The target was a phage tail assembly chaperone-like domain-containing protein from Brevundimonas.

Target sequence: MSIVFSPSTRAFYPIDTWPHDLPDDIVAVEARVHARLFEDLGAGKILDVDANGYPVAVVAPSPSASELASQARRRRDREIADLQWLIERHRGEAALNLSTTLTHEDYLLVLRHVQDLRDVPEQDHFPSVIDWPVLPEEILATGA

Starting minibinder sequence: SDKEIKQVLGFALYQLKAQGGKLSPKTYRRLKNNPKKFIKSLQKSGKLDVEFDFDEEGEDEEDIEKLMKFAYSLVGALQKAL

This is the structural model for those sequences.
Amino acid sequence: MSIVFSPSTRAFYPIDTWPHDLPDDIVAVEARVHARLFEDLGAGKILDVDANGYPVAVVAPSPSASELASQARRRRDREIADLQWLIERHRGEAALNLSTTLTHEDYLLVLRHVQDLRDVPEQDHFPSVIDWPVLPEEILATGA
Amino acid sequence: SDKEIKQVLGFALYQLKAQGGKLSPKTYRRLKNNPKKFIKSLQKSGKLDVEFDFDEEGEDEEDIEKLMKFAYSLVGALQKAL
């Protein structure tokens, strides 16, 4: 497969199969070099351009504070969503005067855990250092 | 293998972004959570007509070239899915 690289677009173009016009600043990439870049980019390195316009793989820079905050909020939202069924089940059981699967004390721990997750962005060193709340695994296991 | 899936996804997502493509947040989550299922759905819909056997272990240069060809086809399929 014949591959070219454009420093301006920072993209690779397989010449034989590329259905559009190529950029006007392309450089040829040797097959062994492309294969190494493919492996490195797949492993999480990022692409950079050397002084001669050729592609190189470098270690990814640390995420920005904004990126770290976004990642943390996504994790928080996912963890809260994963617990909603436990809360809904307990409330339904209690409303019907059934024996609840969670004890009252364990239900309160779940609620506290959800609140601690909501408060993650208010931690003193957020987003660079995050103390993620931990819910005891025995409480999680009651939902199997 | 999971290594090959990670290599393909890492490269395809990089290349898609470099070409100006963007996945919806829903599509991105589906791809990240269960890549094999998502790839199979593209194959069933006809958007991806190249196959690669991720269940076999292969590490020679011929397998790497086949994997790279699959990655470029996946980039094309992802652009059509946008």

All structures, and all judgments of whether a swap strengthened, weakened or preserved binding, were computed rather than measured.

## Mutant 1: Q19M

With Q19M, predicted target engagement was comparable to that of the starting design, which remained the template, the best design so far. Binder Gln19, in helix 1, lay against target Trp18, and methionine did the same. Trading an amide for a flexible nonpolar chain brought no new partner.

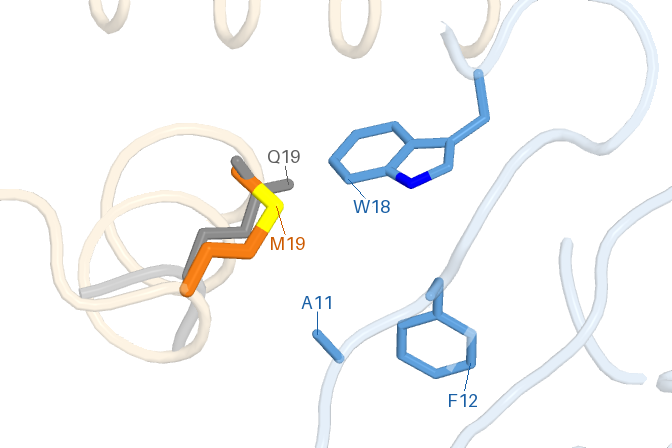
Q19M, with the old side chain in gray, the new one in orange, and target Ala11, Phe12 and Trp18 in blue. The close-ups each come from a single predicted structure, whose polar contacts are dashed; the text counts only contacts that most of the models share.

## Mutant 2: Q7E and Q15D

When Q7E and Q15D were combined in helix 1, predicted binding suffered greatly. Binder Gln7 had rested on target Phe38, while binder Gln15 had contacted target Phe12 and hydrogen-bonded to its backbone. The mutant could not be placed reliably on the target. Carboxylates are costly to bury and cannot donate hydrogen bonds as amides do, which may explain the loss, though neither swap could be blamed alone.

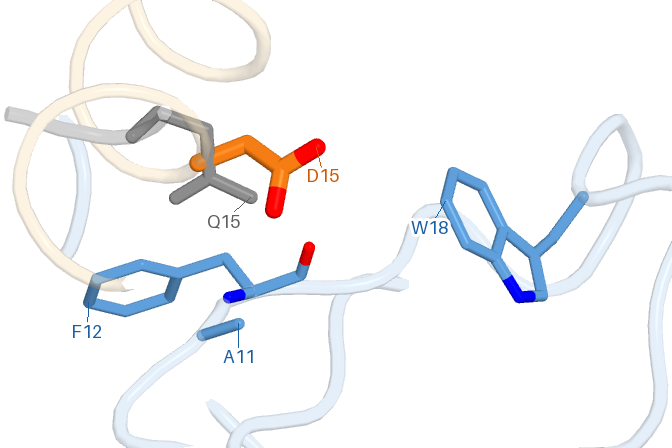
Q15D beside target Ala11, Phe12 and Trp18.

## Mutant 3: E65R

The prediction for E65R was a large reduction in binding. Binder Glu65, in helix 4, had only grazed target Met1, yet the arginine mutant gave no dependable bound structure. So slight a contact did not explain the result.

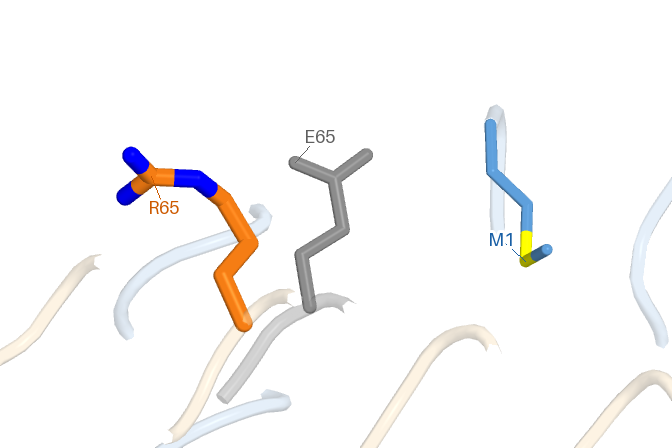
E65R near target Met1.

## Mutant 4: G10F and Y14I

Computed against the template, G10F with Y14I was strongly negative for binding. In helix 1, binder Gly10 had sat just within reach of target Leu41 and Gly42. Binder Tyr14 had leaned on target Leu41 and Leu47 and hydrogen-bonded to the backbone of target Arg10.

The mutant's placement was uncertain. Phenylalanine may have crowded the target, and isoleucine's side chain could not form a hydrogen bond, but the two effects were not separated.

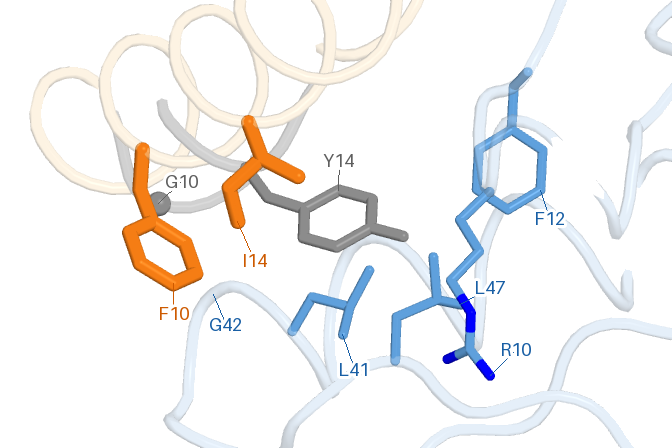
G10F and Y14I among target Arg10, Phe12, Leu41, Gly42 and Leu47.

## Mutant 5: Q15M

Q15M reduced predicted target engagement relative to the template. Binder Gln15 had both touched target Phe12 and hydrogen-bonded to its backbone, and with methionine no convincing complex emerged. Methionine is similar in size but lacks the amide, suggesting that the hydrogen bond mattered more here than filling space.

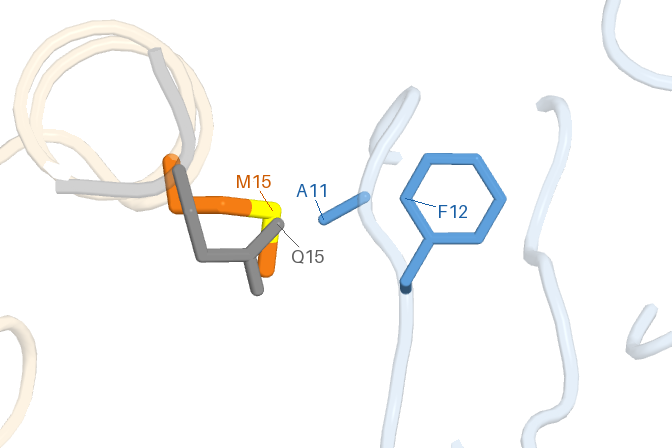
Q15M next to target Ala11 and Phe12.

## Mutant 6: A71E

In the case of A71E, predicted binding was essentially unaffected, and the template stood. Binder Ala71, in helix 4, had sat against target Phe38, whereas glutamate only brushed target His34.

Elsewhere, binder Lys3 gained a salt bridge with target Glu39, which binder Gln7 also reached. Binder Phe11 lost its contacts with target Phe12 and Leu41, and binder Leu67 left target Phe38. The gains may have offset the lost hydrophobic packing, so that an unchanged outcome concealed a rearranged interface.

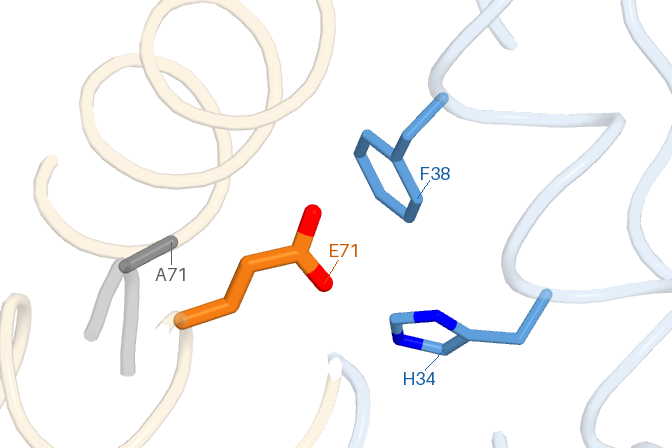
A71E with target His34 and Phe38.

## Mutant 7: E65V and L67Y

Together, E65V and L67Y in helix 4 were predicted to reduce binding. Binder Val65 lost the glutamate's faint contact with target Met1, while binder Tyr67 met target Phe38 as leucine had. These small differences neither explained the decline nor showed which swap caused it.

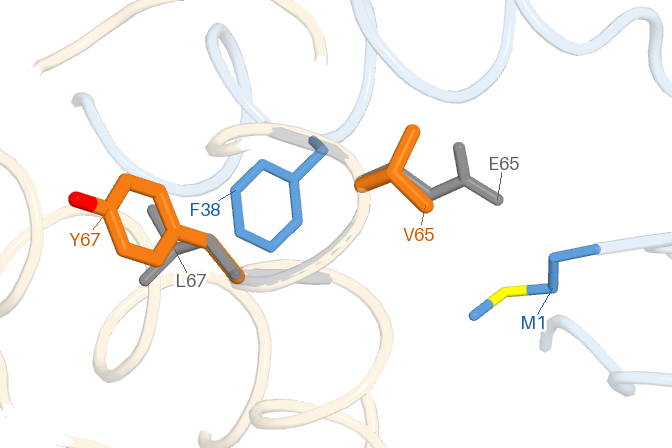
E65V and L67Y with target Met1 and Phe38.

## Mutant 8: A71P

For A71P, the computed outcome was strongly negative for binding. Binder Ala71 had contacted target Phe38, and the proline mutant found no reliable position on the target. Proline lacks the backbone NH needed for helical hydrogen bonding. Since the larger glutamate had been tolerated here, distortion of helix 4 was a likelier cause than loss of alanine's contact.

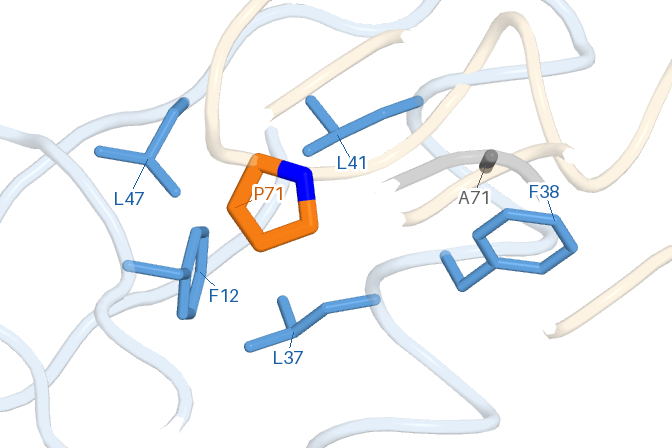
A71P laid onto the template's pose, with target Phe12, Leu37, Phe38, Leu41 and Leu47.

## Mutant 9: Y72H

Y72H sharply reduced modelled target engagement. From helix 4, binder Tyr72 had nestled among target Met1, Ile3, Phe12, Pro14 and His34, hydrogen-bonding to the last. With histidine, the binding arrangement became uncertain. The smaller, more polar ring probably could not both fill this largely hydrophobic site and reach the same hydrogen-bond partner.

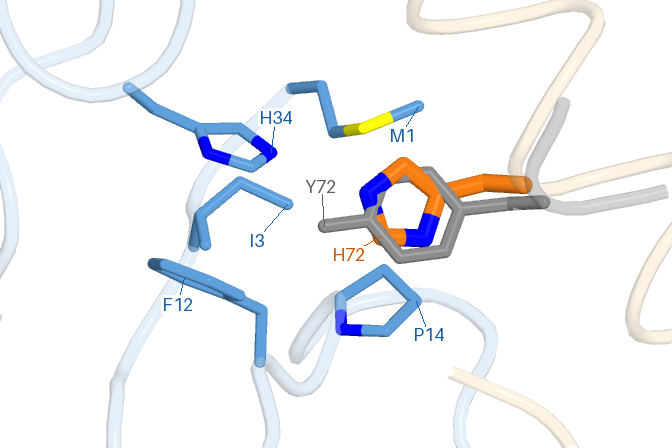
Y72H among target Met1, Ile3, Phe12, Pro14 and His34.

## Mutant 10: M68I

With M68I, predicted binding improved, and this mutant became the template. Binder Ile68, in helix 4, covered target His34, Ala35 and Phe38 just as methionine had. Meanwhile, binder Gln7 gained contact with target Gly42, and binder Tyr14 lost contact with target Leu41.

The contacts alone did not account for the gain. Isoleucine is branched and less flexible than methionine, so it may have fitted the same patch while giving up less freedom of movement.

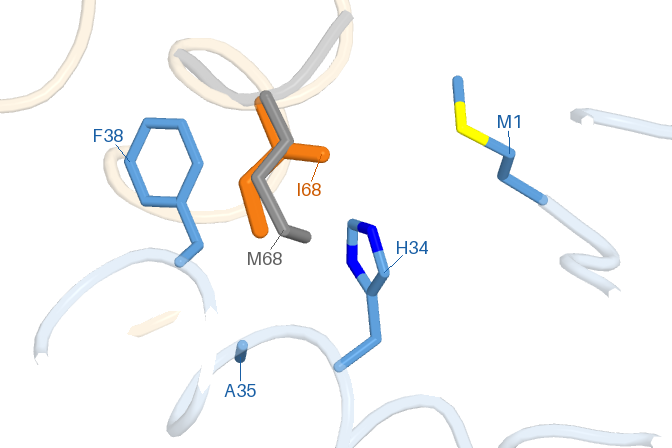
M68I with target Met1, His34, Ala35 and Phe38.

## Mutant 11: Q19Y

Q19Y was predicted to enhance binding, and it joined M68I in the template. Where binder Gln19 had reached only target Trp18, tyrosine lay against target Ala11, Tyr13 and Trp18 and hydrogen-bonded to the backbone of target Phe12. Binder Gln15 also picked up target Ala11, although binder Ala71 parted from target Phe38 and binder Tyr72 from target Phe12.

Methionine had made little difference at this position, so the benefit probably came from a broad ring tipped with a hydroxyl, rather than from hydrophobicity alone.

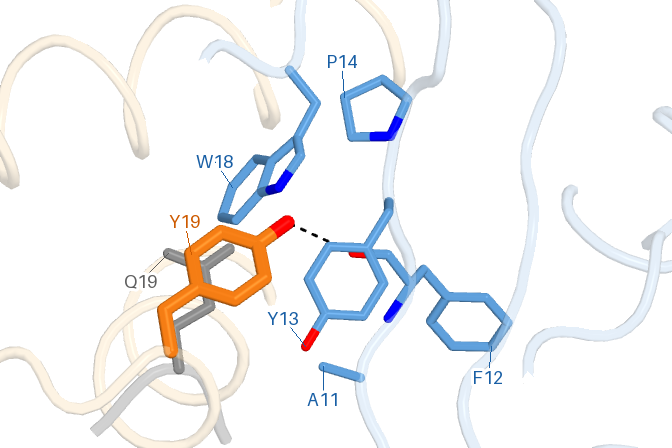
Q19Y among target Ala11, Phe12, Tyr13, Pro14 and Trp18.

## Mutant 12: Q7M

Computed against the updated template, Q7M was flat for binding and was not kept. Binder Gln7 had contacted target Phe38 and Gly42, and methionine retained both while adding target Glu39. A nonpolar chain beside a charged residue perhaps had little to gain.

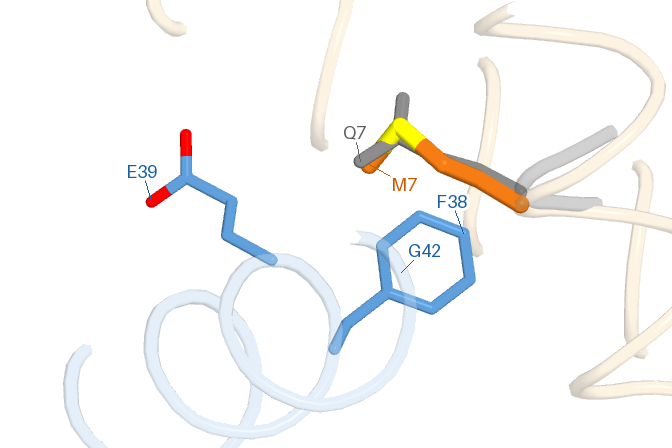
Q7M beside target Phe38, Glu39 and Gly42.

## Mutant 13: A18G

A18G left predicted target engagement comparable to the template's and was not adopted. Binder Ala18, in helix 1, had rested on target Ala11, while glycine merely skimmed target Thr9, Ala11 and Tyr13. Binder Tyr14 also lost its hydrogen bond to the backbone of target Arg10. Neither that bond nor alanine's methyl group appeared essential.

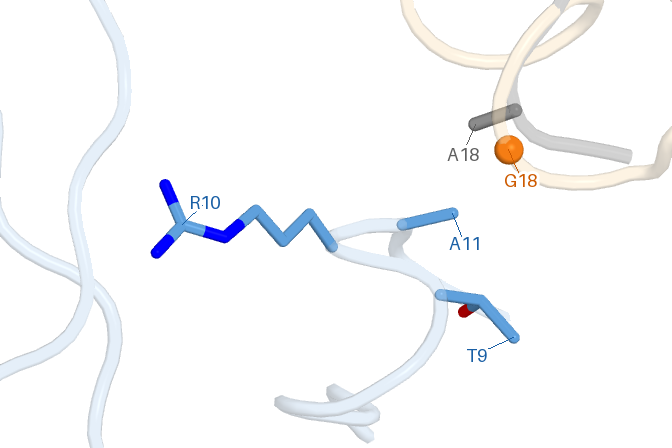
A18G near target Thr9, Arg10 and Ala11.

## Mutant 14: G10A and Y14Q

When G10A was paired with Y14Q, predicted binding improved, and both swaps entered the template. Binder Gly10 had by then no persistent target contact, but alanine reached target Gly42. Binder Tyr14 had leaned on target Leu47 and bonded to the backbone of target Arg10. Glutamine instead lay against target Leu41 and Ile46 and hydrogen-bonded to the backbones of target Lys45 and Leu47. Binder Tyr72 regained target Phe12, while binder Gln15 lost its packing against target Ala11 and Phe12 but kept its hydrogen bond.

The contrast with G10F and Y14I suggested that this region suited a small residue at binder position 10 and a hydrogen-bonding one at 14. Neither swap was tested alone, so the credit belonged to the pair.

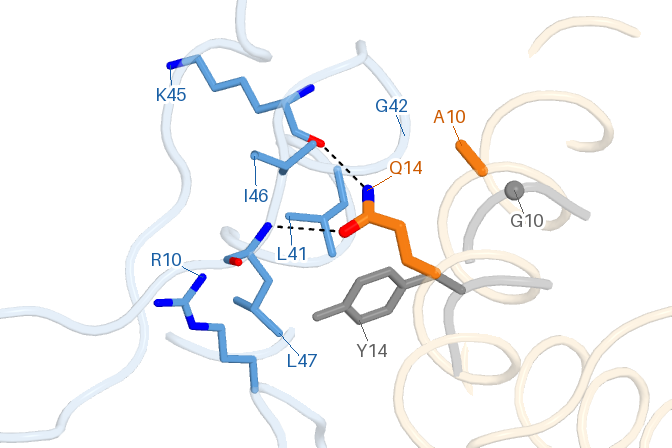
G10A and Y14Q among target Arg10, Leu41, Gly42, Lys45, Ile46 and Leu47.

## Mutant 15: Q7M and F52Y

The prediction for Q7M with F52Y was no appreciable change in binding, so neither was carried forward. Binder Gln7 now contacted only target Gly42, and methionine added target Phe38 and Glu39, again without evident benefit. Binder position 52, in a loop, made no lasting target contact with either ring.

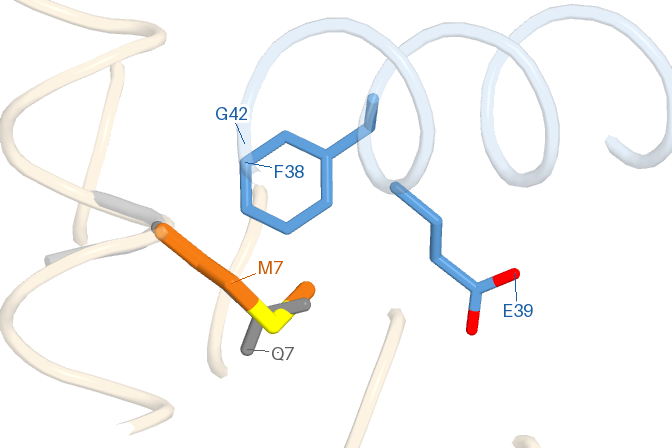
Q7M with target Phe38, Glu39 and Gly42.

## Mutant 16: I64M

The computed outcome of I64M was flat for binding, and the template kept isoleucine. Binder Ile64, in helix 4, had lightly touched target Ala35 and Glu39, whereas the longer methionine settled against target Phe38 and Glu39. Its greater flexibility may have cancelled the benefit of closer packing.

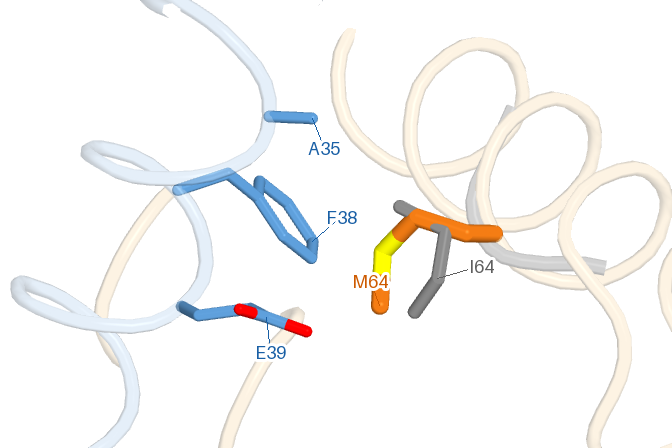
I64M beside target Ala35, Phe38 and Glu39.

## Mutant 17: E4N

After E4N, predicted target engagement was comparable to the template's, and the swap was not retained. Neither glutamate nor asparagine at this helix 1 position held a stable contact with the target, consistent with the charge mattering little there.

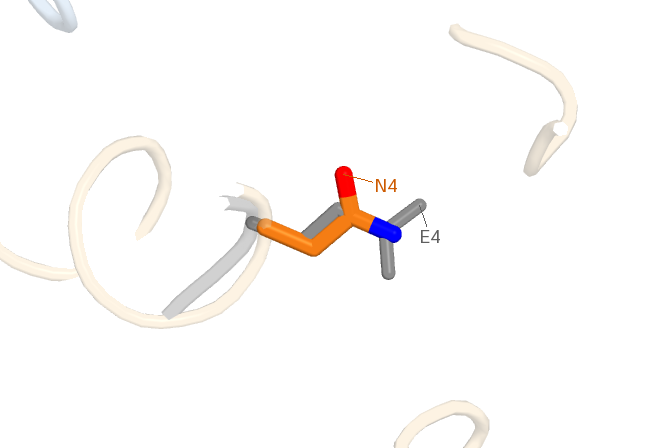
E4N, with no target residue close enough to be drawn.

## What the predictions favored

The best design was mutant 14, carrying G10A, Y14Q, Q19Y and M68I. Its predicted binding was far better than the starting design's, and its interface was modelled with confidence.

Final sequence: SDKEIKQVLAFALQQLKAYGGKLSPKTYRRLKNNPKKFIKSLQKSGKLDVEFDFDEEGEDEEDIEKLIKFAYSLVGALQKAL

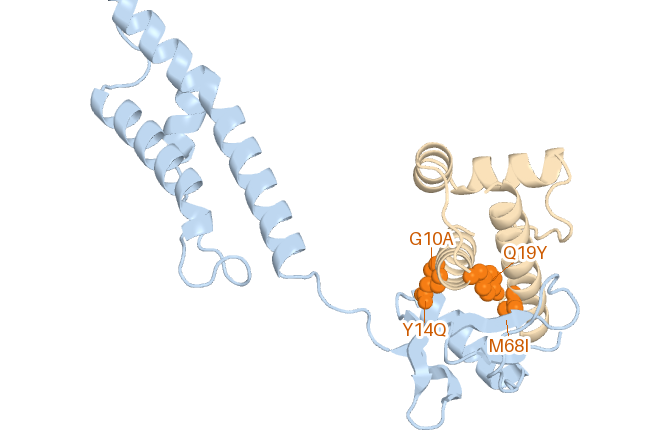
The final complex, with the target in pale blue, the binder in pale orange, and side chains that differ from the start as orange spheres.

The predictions favored an interface carried by binder helices 1 and 4. In helix 1, they favored side chains able to hydrogen-bond to the target's backbone: binder Gln15 and Tyr19 to target Phe12, and binder Gln14, introduced with the small Ala10, to target Lys45 and Leu47. Binder Tyr19 also supplied a ring against target Tyr13 and Trp18. Binder Phe11 contacted target Phe12, Phe38 and Leu41, though it was never varied.

In helix 4, they favored hydrophobic packing, with binder Leu67 and the branched Ile68 against target Phe38, and binder Tyr72 filling its site while bonding to target His34. Extra contacts from methionine at binder positions 7 and 64 brought no clear gain.

On the binder, the predictions disfavored methionine at 15, arginine at 65, proline at 71 and histidine at 72. They also disfavored three pairs whose members were not tested separately: acidic residues at 7 and 15, phenylalanine at 10 with isoleucine at 14, and valine at 65 with tyrosine at 67.